The surface that this binder covered on haloacid dehalogenase was mostly helical and rich in aspartates, with exposed aromatic and other nonpolar side chains between them. The binder, a 66-residue miniprotein, laid its second helix across this surface and reached one edge with its third. Every structure and binding effect described here came from computation, and none was measured.

Target sequence: MTNAHLLDMDAILSVPVFFDFLGDLDCDRALDSRDAEPFDAQWMASFDEVDGDPGTAVDRAAVSALREKAFKLAFGAAGNAGVAACVSDDIERIARSRLSGRTDGWPIHVLWHAYRSGRFPC

Starting binder sequence: MPLKIFEIEIPDKKNPFWPKLRRIFFRSKNNKEAVEAIEKFIKRYKDQLTSEHIKIIEEIKKLLKQ

Each mutant was built on the current lead, meaning the best design up to that point, and compared with it.

The first mutant was Arg23Gln + Phe26Tyr, both in helix 2. Arg23 had formed a salt bridge with target Asp89 and touched Trp43 and Cys86, but lay near the target's positive Arg34. Phe26 had rested on target Phe71, Ala81 and Ala85. For predicted binding, the pair was beneficial, and it became the current lead. Gln23 hydrogen-bonded to Asp89 and touched Ala85 and Cys86, while Tyr26 kept the old ring's partners. Binder Pro19 also gained contact with target Phe47, and binder Lys20 with Trp43. Glutamine may have relieved charge repulsion while preserving a polar link, though neither edit was tested alone.

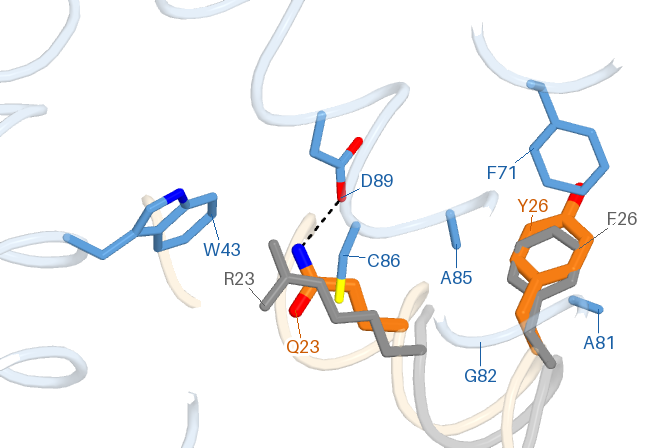
Arg23Gln + Phe26Tyr near target Phe71, Ala85, Cys86 and Asp89, with old side chains gray, new ones orange and target residues blue. Each close-up shows one of several predicted models, with close polar atoms joined by dashes; only those that persist from model to model count as bonds in the text.

Arg27Asp + Arg44Met changed helices 2 and 3. Arg27 had paired with target Asp28, Asp32 and Asp35, bonded to the Asp28 backbone and leaned on Leu31. Arg44 had engaged target Glu37, Asp40 and the Asp35 backbone. The predicted call was greatly reduced binding. No reliable placement of the binder emerged. Removing two positive charges and adding a negative one probably suited this acidic surface poorly.

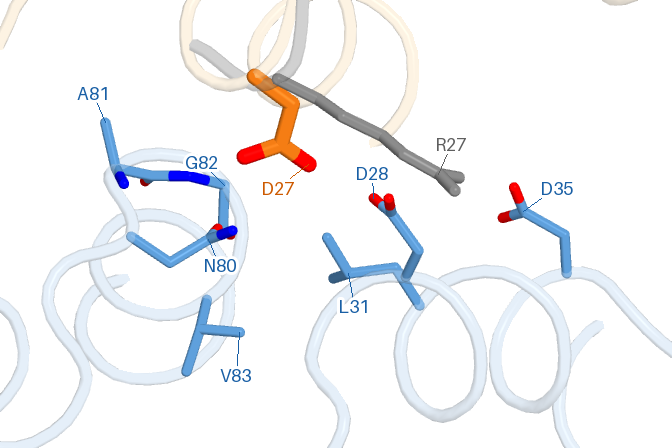
Arg27Asp, overlaid on the earlier design's pose, near target Asp28, Leu31 and Asp35.

In Lys14Arg + Lys20Met, the loop residue Lys14 had only grazed target Phe47 and Asp53, whereas Lys20 in helix 2 had bridged target Asp35 and Asp40 while lying against Trp43 and Met44. Our model suggested that the pair severely hindered recognition of the target. The bound arrangement was left uncertain. Methionine can mimic lysine's hydrocarbon stem but not its charged tip, so lost salt bridges were a plausible cause.

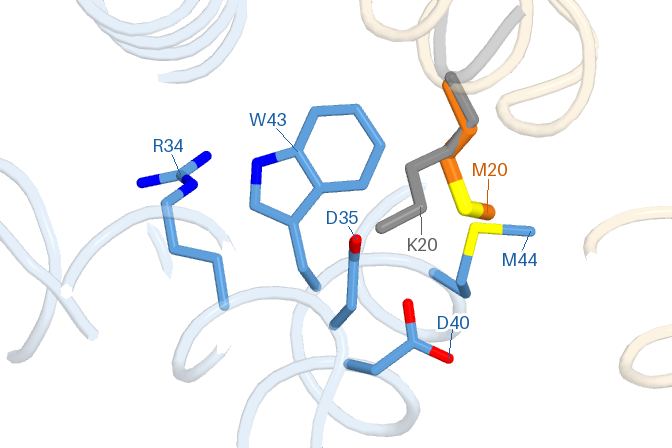
Lys20Met, superimposed on the earlier design's pose, near target Asp35, Asp40, Trp43 and Met44.

Arg27Glu + Tyr45His replaced the arginine facing the target's aspartate cluster and a helix 3 tyrosine that had hydrogen-bonded to target Asp40 and touched Met44. For computed binding, this was very harmful. His45 kept both interactions. Glu27 still touched target Leu31 but put a negative charge beside Asp35, and binder Arg44 lost its links to target Glu37 and the Asp35 backbone. Charge reversal seemed the likelier culprit.

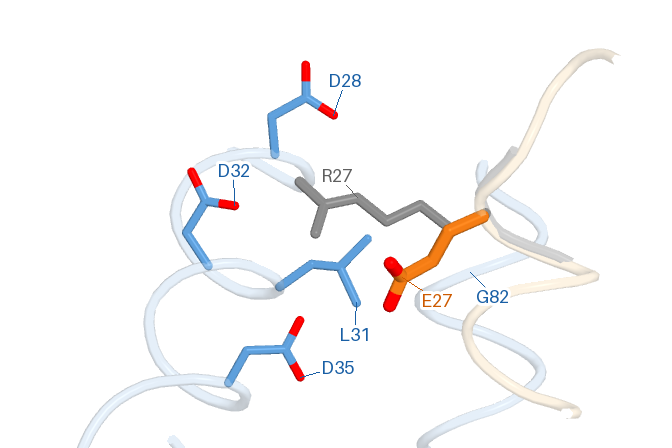
Arg27Glu beside target Asp28, Leu31, Asp32 and Asp35.

Arg27Tyr + Tyr45Ala revisited those two residues, the first salt-bridged to the target's aspartates and the second bonded to target Asp40. The prediction was a steep drop in binding. The complex could not be modelled with confidence. An aromatic ring presumably could not replace arginine's charge, and alanine was probably too short to reach the partners of Tyr45.

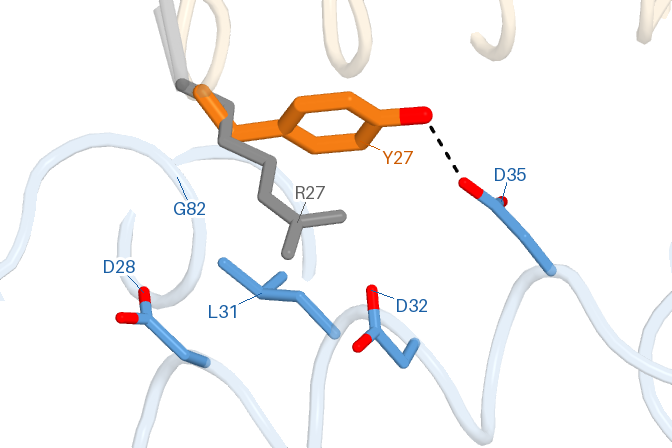
Arg27Tyr with target Asp28, Leu31, Asp32 and Asp35.

Next came Pro19Asn + Arg27Lys. Pro19, in helix 2, had touched target Phe47, while Arg27 had spanned target Asp28, Asp32 and Asp35. Our model suggested that these edits hindered recognition. Asn19 contacted target Trp43 and Phe47 and hydrogen-bonded to Asp89. Lys27 retained target Leu31 and Asp35 but let go of Asp28 and Asp32. Charge alone may have been insufficient here, since arginine's broad guanidinium group can engage more partners than lysine's amine.

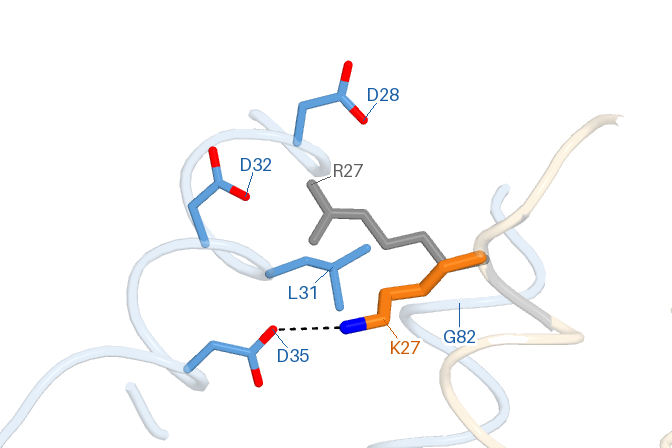
Arg27Lys facing target Asp28, Leu31, Asp32 and Asp35.

Pro19Leu + His53Gln changed the proline resting on target Phe47 and a helix 4 histidine with no persistent target contact. For predicted binding, the combination was beneficial, and both edits were carried forward in the current lead. Leu19 lay against target Trp43 as well as Phe47, while Gln53 remained unengaged. Better nonpolar coverage of the two rings was the likely reason, although a contribution from Gln53 could not be excluded.

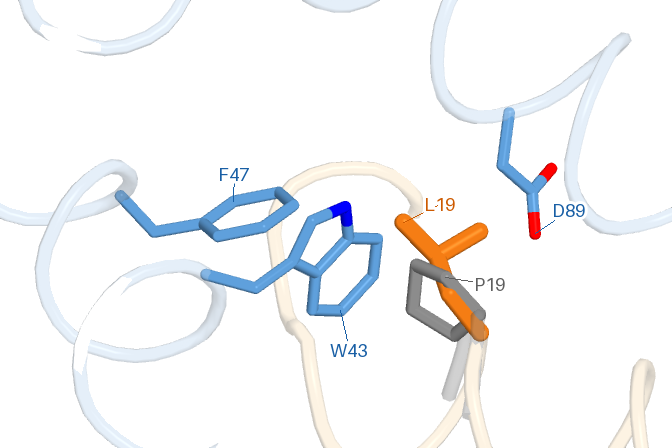
Pro19Leu beside target Trp43, Phe47 and Asp89.

Phe17His + Arg44Lys followed. In the current lead, Phe17 of helix 2 touched target Met44, and Arg44 now formed its salt bridge with target Asp35. The predicted call was essentially no change in binding. His17 still touched Met44, and Lys44 engaged target Asp40 and the Asp35 backbone, though binder Tyr45 no longer nestled against Asp40. Each replacement apparently did a job comparable to the original's.

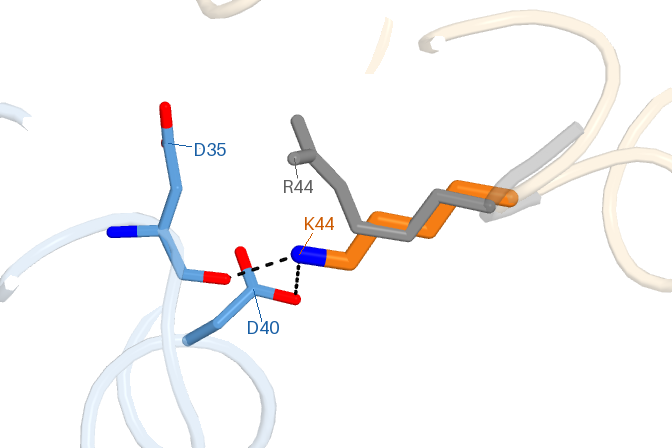
Arg44Lys near target Asp35 and Asp40.

Lys13Gln + Asp47Glu altered a binder loop and helix 3, at residues that had made no lasting contact with the target. Our model suggested that the pair did not appreciably affect recognition. Gln13 merely brushed target Arg67 and Glu92, and Glu47 found no stable partner. Both positions were probably too peripheral for these edits to matter.

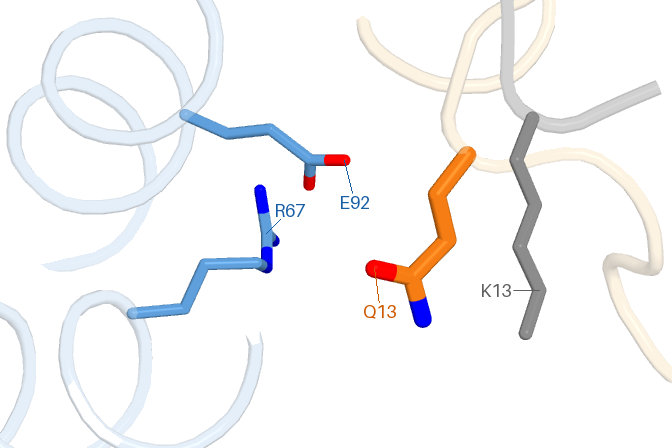
Lys13Gln with target Arg67 and Glu92.

In Leu19Tyr + Gln23Met, the leucine had covered target Trp43 and Phe47, and the glutamine had touched target Cys86 and bonded to Asp89. For modelled binding, this was harmful. Tyr19 kept both rings, reached Asp89 and hydrogen-bonded to target Glu92, which also paired with binder Lys13. Met23 touched target Gly82 and Cys86 without bonding to Asp89, and binder Arg27 lost its bond to the target Asp28 backbone. Those losses may have outweighed the added contacts.

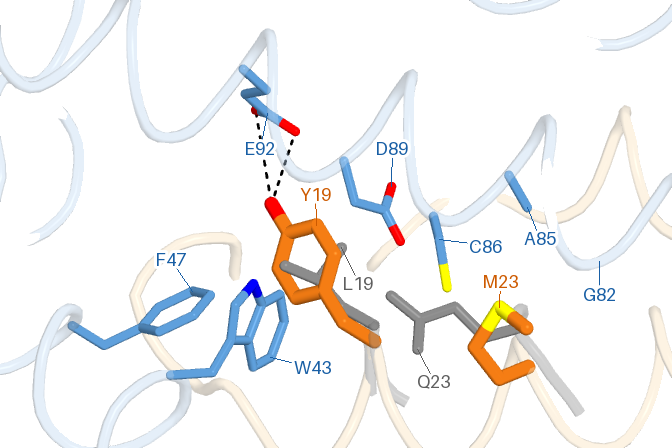
Leu19Tyr + Gln23Met among target Trp43, Phe47, Cys86, Asp89 and Glu92.

Lys20Met + Gln23His replaced the lysine between target Asp35 and Asp40 and the glutamine bonded to target Asp89. Binding was predicted to fall sharply. No trustworthy bound structure resulted. Lys20Met had now fared badly with two different companion edits, which strengthened, without proving, the inference that its positive charge was needed.

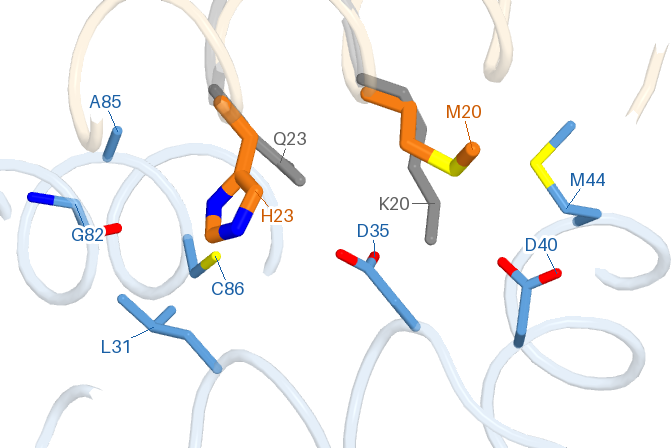
Lys20Met + Gln23His, placed on the earlier design's pose, near target Asp35, Asp40, Met44 and Cys86.

Tyr26Phe + Arg44Lys edited the ring lying on target Phe71, Ala81 and Ala85 and the arginine paired with target Asp35. Our model suggested that recognition stayed about the same. Phe26 kept the same partners, and Lys44 again engaged target Asp40 and the Asp35 backbone as binder Tyr45 lost its packing against Asp40. The hydroxyl at position 26 thus looked dispensable, hinting that Gln23 had mattered more in the first mutant.

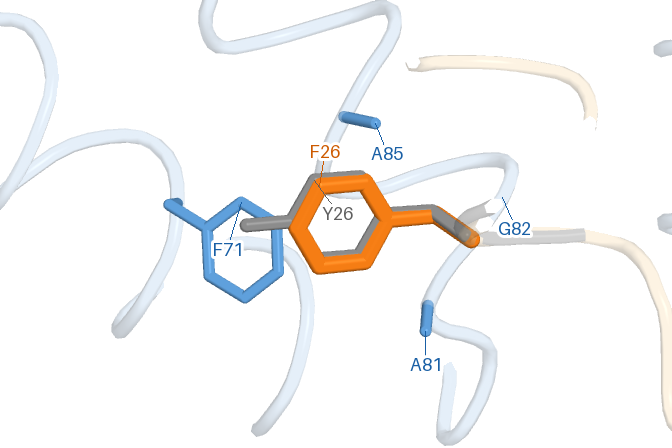
Tyr26Phe against target Phe71, Ala81, Gly82 and Ala85.

In Arg22Tyr + Tyr45Leu, the helix 2 arginine had paired with target Asp89 despite lying near Arg67, and Tyr45 had engaged target Asp40 and Met44. For expected binding, the pair was harmful. Tyr22 made no consistent contact, Leu45 kept only Met44, and binder Phe17 slipped off that methionine. Each edit removed a polar link to a carboxylate, and either loss might have explained the result.

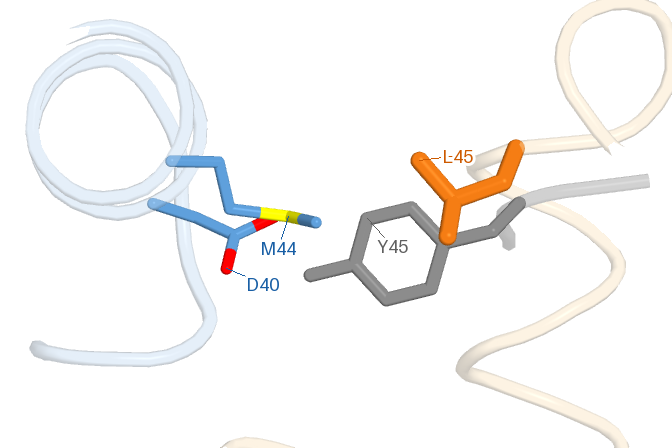
Tyr45Leu beside target Asp40 and Met44.

Pro16Trp + Arg44Gln changed a helix 2 proline seated on target Met44 and Phe47, along with the arginine at target Asp35. The predicted call was reduced binding. Trp16 found no additional partners, and Gln44 hydrogen-bonded to target Asp40 and the Asp35 backbone. Binder Lys14 shifted toward target Arg67 and Glu92, while binder Phe17 lost Met44 and binder Arg22 lost its salt bridge to target Asp89. The bulky indole may have nudged the helix, or the missing charge at position 44 may have counted.

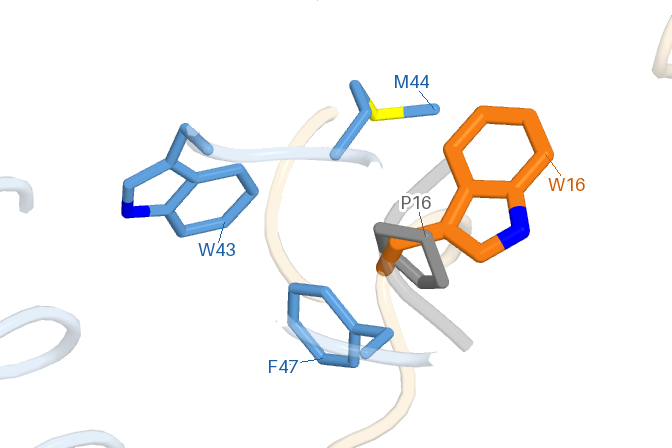
Pro16Trp near target Trp43, Met44 and Phe47.

Asn15Gly + Arg27Leu involved a loop asparagine with no regular target partner and the arginine that now held target Asp28 and Asp32 across Leu31. Our model suggested that the pair strongly hindered recognition. The binder had no dependable position on the target. Leucine offered nothing to the aspartates, which was the probable problem, though glycine might also have loosened the loop.

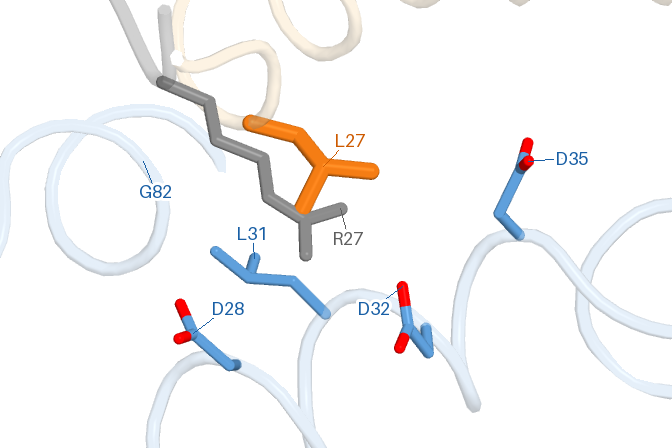
Arg27Leu with target Asp28, Leu31, Asp32 and Asp35.

Phe17Leu + Tyr26Gln exchanged two aromatic residues, the first on target Met44 and the second on target Phe71, Ala81 and Ala85. For computed binding, this was harmful. Leu17 maintained contact with Met44, but Gln26 touched only Ala85. A flexible polar side chain probably covered this nonpolar patch less well than either phenylalanine or tyrosine.

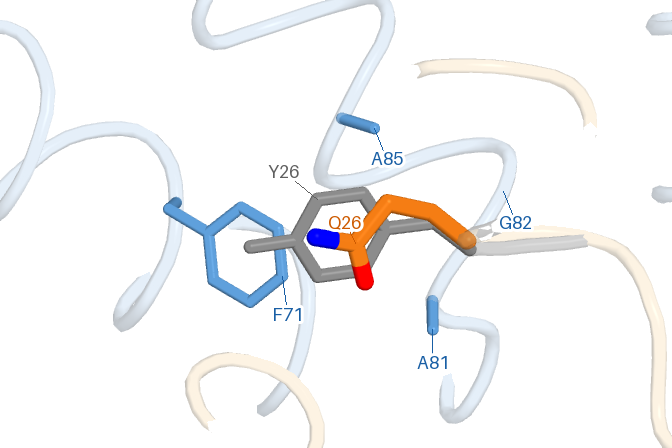
Tyr26Gln near target Phe71, Ala81 and Ala85.

In Gln23Asn + Arg44Pro, the glutamine had reached target Cys86 and Asp89, and the arginine had paired with target Asp35. The predicted call was much weaker binding. Asn23 kept the Asp89 hydrogen bond but lost Cys86, and Pro44 had no sustained contact. Binder Tyr45 also parted from target Asp40, and binder Phe17 from target Met44. Proline lacks a backbone amide hydrogen and may have distorted helix 3, while the shorter Asn23 may have fitted less snugly.

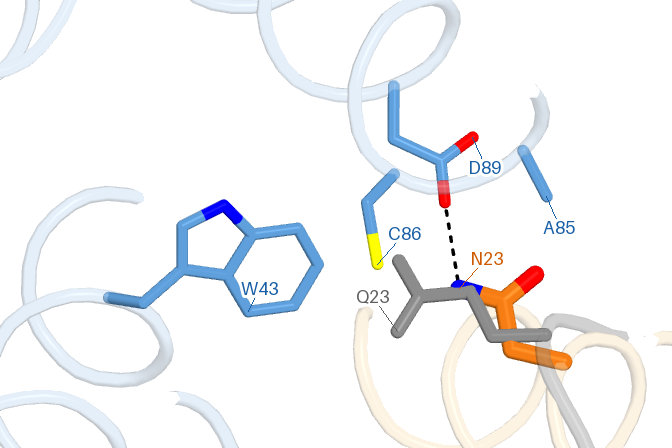
Gln23Asn beside target Trp43, Ala85, Cys86 and Asp89.

The best design overall was therefore Pro19Leu + Arg23Gln + Phe26Tyr + His53Gln. It was predicted to bind far better than the starting design, and its interface was modelled with confidence.

Final binder sequence: MPLKIFEIEIPDKKNPFWLKLRQIFYRSKNNKEAVEAIEKFIKRYKDQLTSEQIKIIEEIKKLLKQ

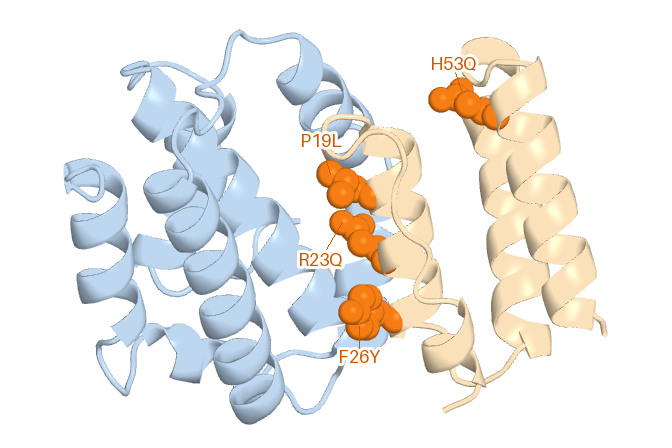
The whole final complex, with the target pale blue, the binder pale orange and the side chains that differ from the start as orange spheres.

Taken together, the predictions favored a binder whose second helix met the target's aspartates with positive or hydrogen-bonding groups and covered the nonpolar patches between them. Because edits came in pairs, each positional preference remained an inference. The clearest were arginine at binder position 27, facing target Asp28 and Asp32, and lysine at 20, between target Asp35 and Asp40. Target Asp89 was best served by neutral glutamine at 23 alongside arginine at 22. For packing, the predictions favored leucine at 19 on target Trp43 and Phe47, tyrosine or phenylalanine at 26 by target Phe71, and compact proline at 16. On helix 3 they favored arginine or lysine at 44, and tyrosine at 45 to bond with target Asp40.

The predictions disfavored replacing binder Arg27, even with lysine and especially with an acidic or neutral residue. They also argued against neutralizing Lys20, removing the ring at 26 and putting proline at 44. Binder positions 13, 17 and 47 appeared more forgiving, and extra contacts did not by themselves ensure better predicted binding when established polar links were lost.